Q: How does a nanobody cover a greasy, mostly helical patch while satisfying the charged side chains around it? The target is a carrier domain-containing protein from Ruminiclostridium.

Target sequence: MNEEIFQRLQKIFFTRFNIDFKSKSTMDYEKHLLGEDWGLKPRDLLVLFIDIESQFGISISEKEIERGNFSSINNLVRIISTETACKIGCGMR

Starting nanobody: QVQLQESGGGLVQPGGSLRLSCAASGTFSLSAAMGWYRQAPGKERELVASILGSSITDYAESVEGRFTISRDNVKNTLYLQMNSLKPEDTAMYYCRDMKTDSWGQGTQVTVSS

The predicted pose of the binder on its target:
Amino acid sequence: MNEEIFQRLQKIFFTRFNIDFKSKSTMDYEKHLLGEDWGLKPRDLLVLFIDIESQFGISISEKEIERGNFSSINNLVRIISTETACKIGCGMR
Amino acid sequence: QVQLQESGGGLVQPGGSLRLSCAASGTFSLSAAMGWYRQAPGKERELVASILGSSITDYAESVEGRFTISRDNVKNTLYLQMNSLKPEDTAMYYCRDMKTDSWGQGTQVTVSS
């Protein structure tokens, strides 16, 4: 996983939701953000979506959301990594 | 620059139902983040319901359990199903694309007392 992406997500979660990743384990990063371990509400996911697109300068595919992939920390890191790599490389190909 | 158009408003008795629709003009697609707002006379617009994608939804406490936001990506249309309507729901209802900050012109909902 990209360390920079993870640390920026950590700051977003602290700033927006007052959630500190230090209180979490590696196993929590696979758990659903709306689940009991993270306790986010649907409106929190909407805020998170807008912040991620803005701060990373990416456009997250609606297919990722429809497939349920906007759902855990590890999935967010994968989505952001994929979209950032595509943005950088799409103009070269 | 997306133009949004609401429809489905009208006059209804308390306890009744209405379904609002919001469509984007031309070939533009609604963004993943959409919302319904309402504004009663002399009040500020307030968020009523929001949706991310097709299934991640949130509601104001005043409408939870009575209103349902949904979307149809094939028809490129956002919906608000409003059940058990109360006089307090009387307002102009607006569709908003929350990514582009685009608004529709609004559709009036009047719940007669």

A: It needs both a nonpolar fit and polar partners. The target's L45, L46, F49, I50, I65 and F70 are hydrophobic, while its R43, E53 and E62 are charged. Numbering runs sequentially along each chain, with no antibody scheme. Every structure and verdict here is a prediction, untested by experiment. Each mutant is compared with the template, the best nanobody so far.

Q: What does A32K/A33F/L52E/I56V do?

A: It is computed to be unfavorable, with no reliable binding geometry. In the template, A32 and A33 of CDR1 rest on the target's F49, while L52 and I56 of CDR2 cover the area around its L45. Burying charge at 52 is probably costly, but the mutations cannot be separated.

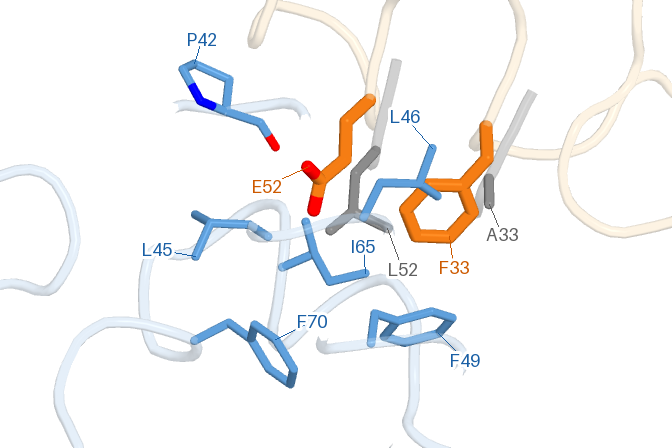
L52E and A33F near target L45, L46, F49 and I65, with old side chains gray, new ones orange and target residues blue. Only one of the repeated predictions is pictured each time, with dashes for its possible hydrogen bonds; the discussion ignores those that don't recur across predictions.

Q: And K99Y alone, in CDR3?

A: This too is computed to be unfavorable. K99 forms a salt bridge with the target's E53, which neutral tyrosine cannot reproduce. That loss may explain why the mutant's placement becomes uncertain.

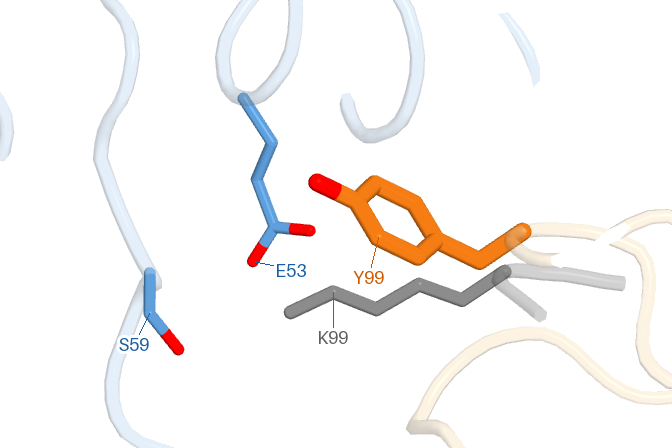
K99Y with target E53 and S59.

Q: How does L30K/I51V/D58W/K99Q fare?

A: The computed effect is unfavorable, without a dependable complex. The template's L30 and I51 only graze the target, but D58 lies against target P42 and R43. Bulky tryptophan there, or losing the salt bridge from 99, could be responsible.

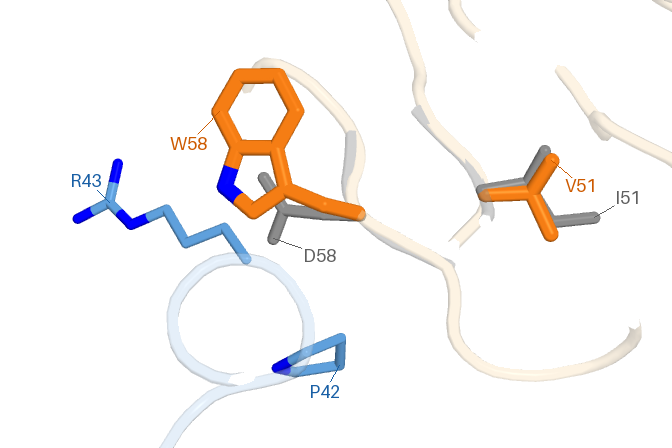
D58W and I51V, laid onto the template's pose, with target P42 and R43.

Q: What about A32Y?

A: Tyrosine here is computed to be unfavorable, leaving the docking unresolved. The small alanine sits against the target's F49 and E62, so a large, rigid ring may not fit.

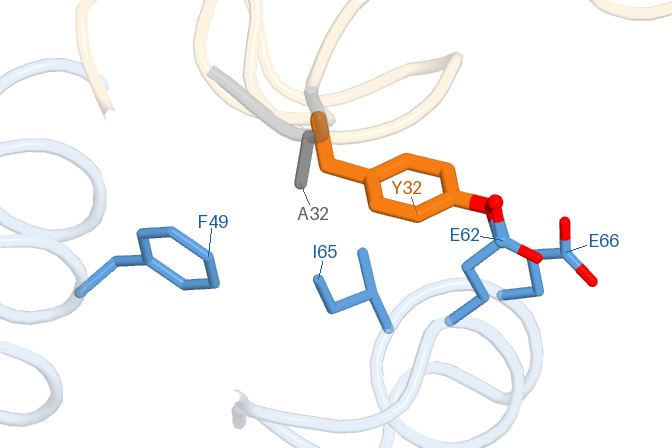
A32Y with target F49, E62, I65 and E66.

Q: And A33P/L52Y?

A: The pair is computed to be unfavorable, with no trustworthy arrangement. The template's L52 nestles among target L45, L46, F49, I65 and F70. Tyrosine could crowd them, or proline could distort the binder's backbone beside target F49.

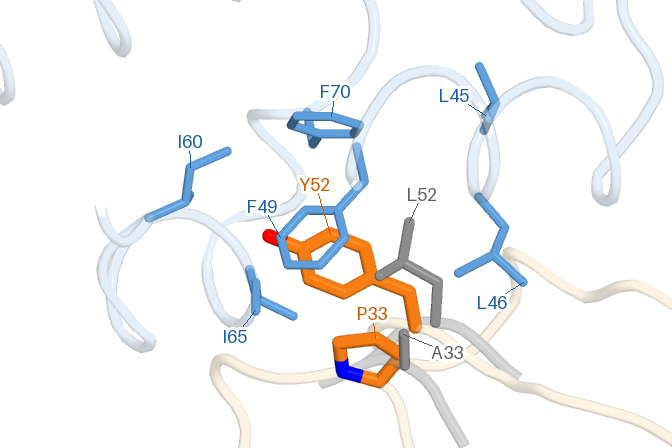
L52Y and A33P with target L45, L46, F49, I65 and F70.

Q: What comes of L52F/I56L/T57E/K99Y?

A: The computed result is unfavorable, and the new contacts cannot be read. The mutant reshapes CDR2's hydrophobic contact with target P42, L45 and F49, but it also includes K99Y, which is harmful alone, so it says little about the rest.

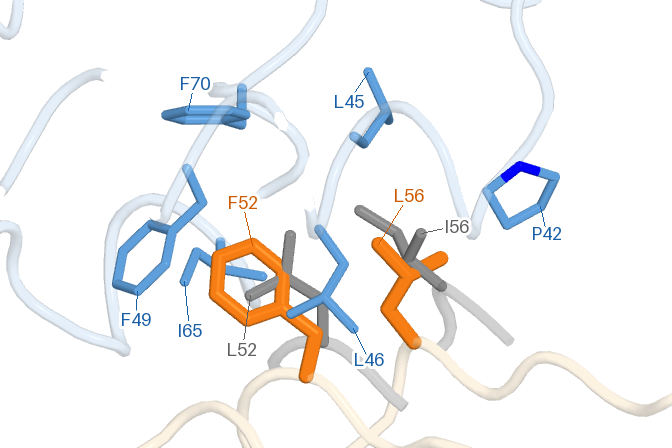
L52F and I56L with target P42, L45, L46, F49 and I65.

Q: What does M98E do in CDR3?

A: It is computed to be strongly favorable and becomes the template. Methionine has no stable contact, whereas glutamate forms a salt bridge with the target's R43 and lies against its L46. The binder's framework joins in, Y37 hydrogen-bonding to that arginine and L47 resting against it, while binder A33 gains target L46. Pairing the charge seems to organize this whole edge.

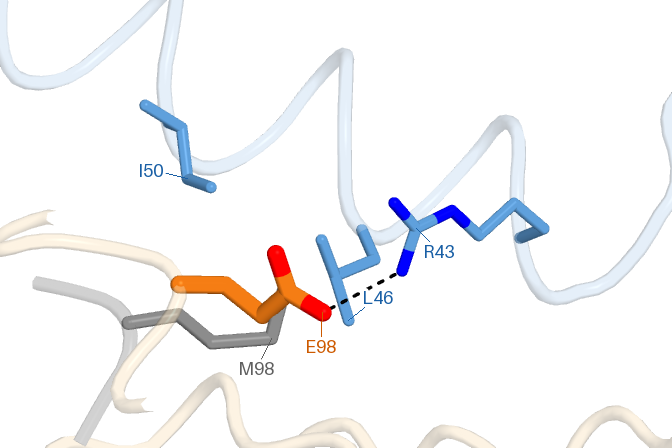
M98E with target R43, L46 and I50.

Q: With E98 in place, what of I51Y/G53R/D58H/K99L?

A: That set is computed to be very unfavorable and yields no convincing complex. It enlarges CDR2 positions 51 and 53, which only brush the target, removes an acid beside target R43, and gives up the salt bridge to target E53. Crowding and lost charge pairing are both plausible causes.

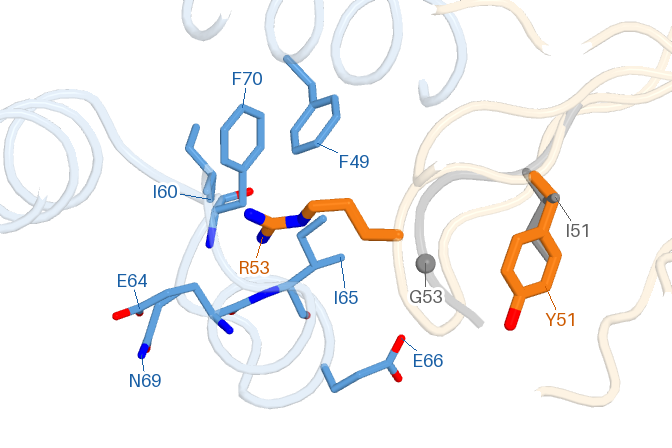
G53R and I51Y, laid onto the template's pose, with target F49, I65, E66 and F70.

Q: And A32I/E98A?

A: Together they are computed to be unfavorable. I32 adds a contact with target I65 but loses alanine's backbone hydrogen bond to target E62. A98 cannot pair with target R43, and binder Y37 and L47 lose that arginine too. Binder D58 picks up a salt bridge to it, apparently without making up the difference.

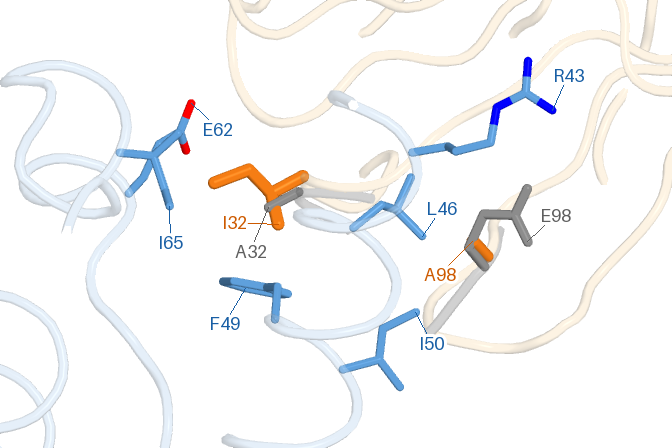
A32I and E98A with target R43, L46, F49, E62 and I65.

Q: How does S31Y/A32L fare in CDR1?

A: It is computed to be highly favorable and is the new template. Where serine only skims target E62, Y31 lies on target F49 and I50 and hydrogen-bonds to target E53. L32 keeps alanine's contacts with target F49 and E62, though not the backbone hydrogen bond. Binder I56 gains target I65, while binder R71 loses its salt bridge to E62. Better hydrophobic coverage may explain the gain, but neither mutation is isolated.

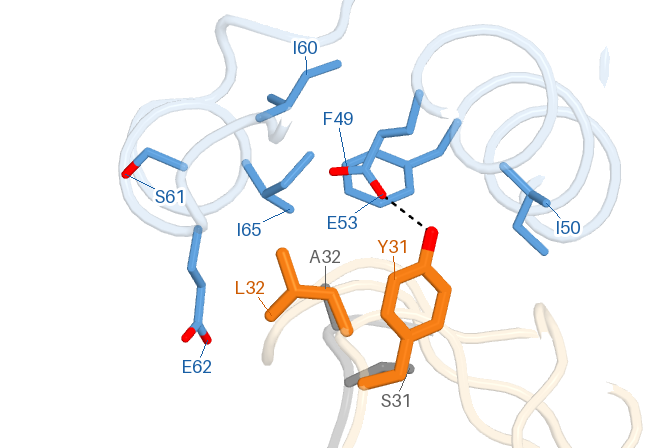
A32L and S31Y with target F49, I50, E53 and E62.

Q: What about E98N?

A: Asparagine is computed to be sharply unfavorable. Shorter and uncharged, it loses target R43 and L46 and merely grazes I50. The contacts gained by binder A33, Y37 and L47 with M98E vanish too, suggesting that they depend on the glutamate.

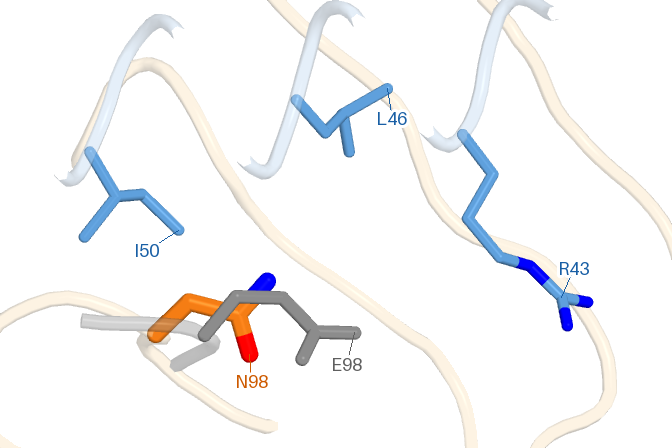
E98N with target R43, L46 and I50.

Q: And S29R/S55T/T57I/D101N?

A: This combination is computed to be favorable and carries forward as the template. Binder positions 29 and 101 have no lasting target contact before or after, and 55 and 57 still only brush target I65 and P42, respectively. The contacts do not explain the gain.

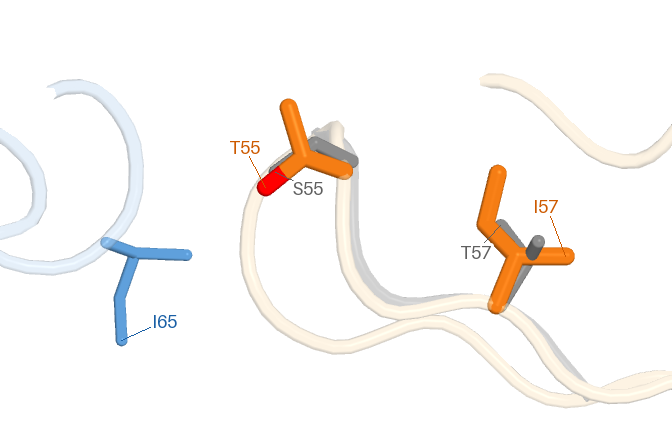
S55T and T57I with target I65.

Q: What does Y31F/T55L do?

A: The computed change is unfavorable. F31 lacks the hydroxyl that bonds to target E53, and its ring also leaves target F49 and I50. L55 only skims target E66, while binder L52 and I56 both lose target I65. Either mutation could drive the shift.

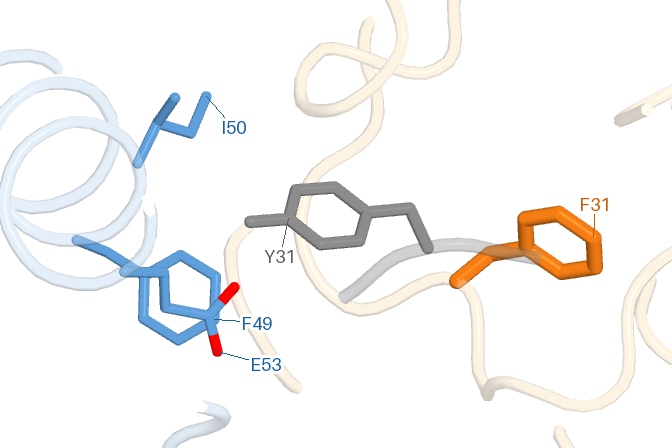
Y31F with target F49, I50 and E53.

Q: And A33T/E98D?

A: They are computed to be markedly unfavorable. T33 trades target L46 for F49. D98 keeps the charge but touches target I50 instead of R43 and L46, and binder Y37 loses its hydrogen bond. Aspartate is probably too short for the salt bridge, though threonine may contribute.

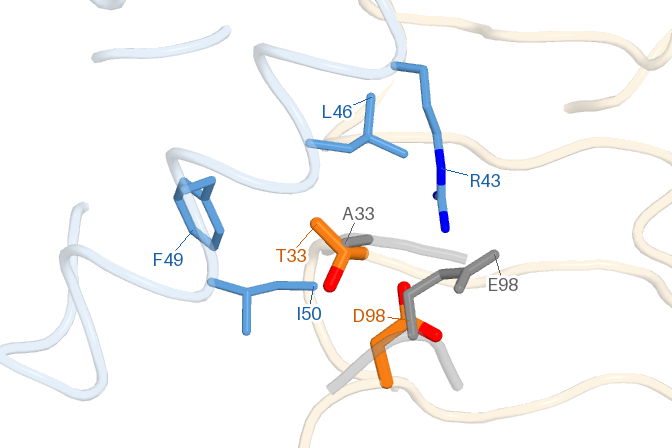
A33T and E98D with target R43, L46, F49 and I50.

Q: What of Y31F/L52W/I56V/I57L?

A: The computed outcome is heavily unfavorable, with no credible docking. Tryptophan may overfill the space that L52 occupies among target L46, F49 and I65. The mutant also removes the hydroxyl at 31 and trims 56, so the cause remains open.

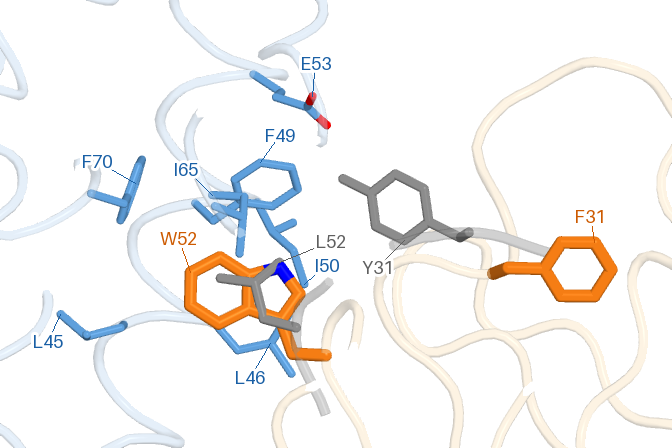
L52W and Y31F with target L46, F49, E53 and I65.

Q: How does Y31S/T55S compare?

A: It is computed to be about neutral, so the template stays. S31 gives up tyrosine's contacts with target F49, I50 and E53. Meanwhile S55 and the backbone of binder S54 gain hydrogen bonds to target E66, which may compensate.

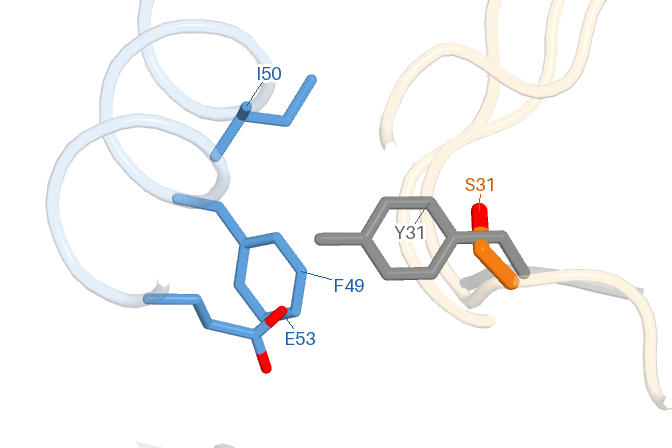
Y31S with target F49, I50 and E53.

Q: And Y31F/I56S?

A: This pair is computed to be strongly unfavorable. F31 again makes no lasting contact. The template's I56 covers target P42, L45 and I65, whereas serine only grazes the first two. The drop exceeds that of Y31F/T55L, which suggests that hydrophobic bulk at 56 matters.

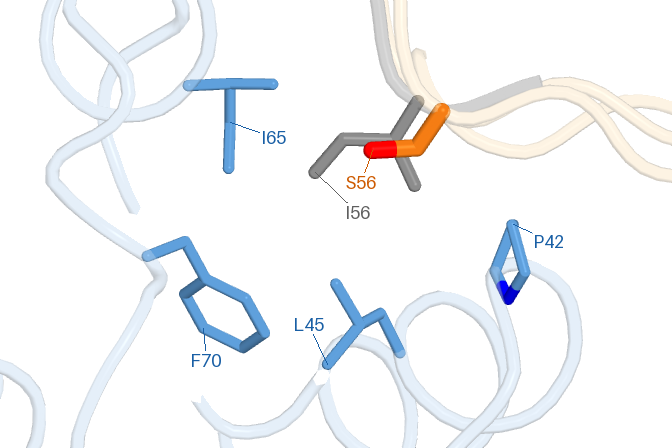
I56S with target P42, L45, I65 and F70.

Q: What about Y31S/T55V?

A: The computed effect is roughly neutral, and the template is retained. S31 again loses tyrosine's contacts, while V55 settles against target I65, which threonine only brushes. Either changes at 55 compensate in both serine mutants, or Y31 matters less than its contacts suggest.

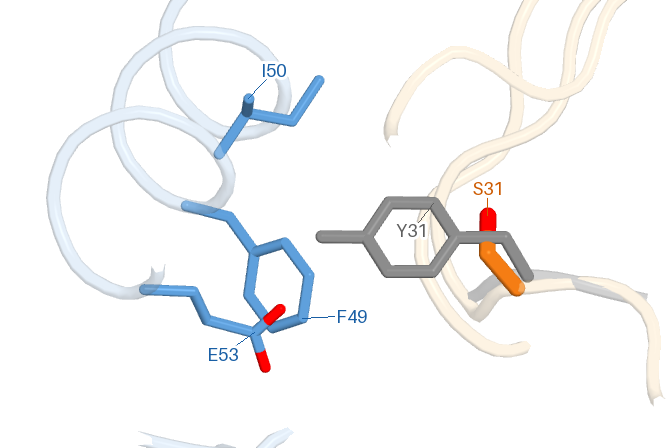
Y31S with target F49, I50 and E53.

Q: Which design is best overall?

A: The one combining M98E, S31Y/A32L and S29R/S55T/T57I/D101N. It is computed to be far more favorable than the start, with a confidently predicted interface.

Final sequence: QVQLQESGGGLVQPGGSLRLSCAASGTFRLYLAMGWYRQAPGKERELVASILGSTIIDYAESVEGRFTISRDNVKNTLYLQMNSLKPEDTAMYYCRDEKTNSWGQGTQVTVSS

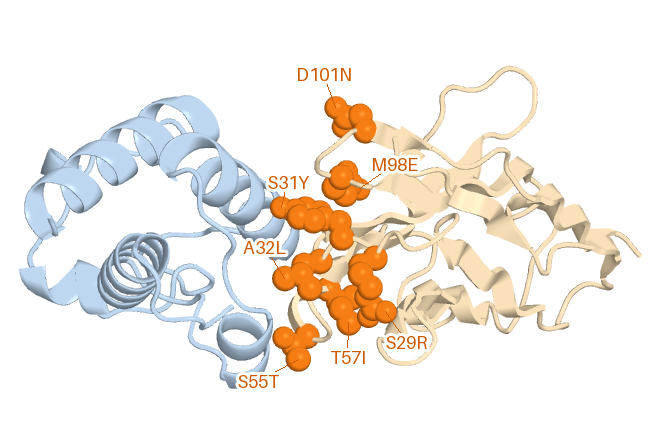
The final complex, with the target pale blue, the binder pale orange and side chains that differ from the start as orange spheres.

Q: What does this target want from a binder?

A: The predictions most clearly favor glutamate at binder position 98, with the charge and reach to pair with target R43, supported by framework Y37 and L47. They also favor aliphatic side chains on the hydrophobic patch: binder L32 on target F49, A33 on L46 and I50, L52 among L46, F49 and I65, and I56 across P42, L45 and I65. Binder Y31 fits beside target E53, though serine is tolerated alongside changes at 55.

They disfavor a shorter or neutral residue at 98 and, in the starting design, tyrosine at 32 or in place of K99. Aromatic or charged residues at 52, phenylalanine at 31 and serine at 56 also look best avoided, though that evidence comes only from combined mutations.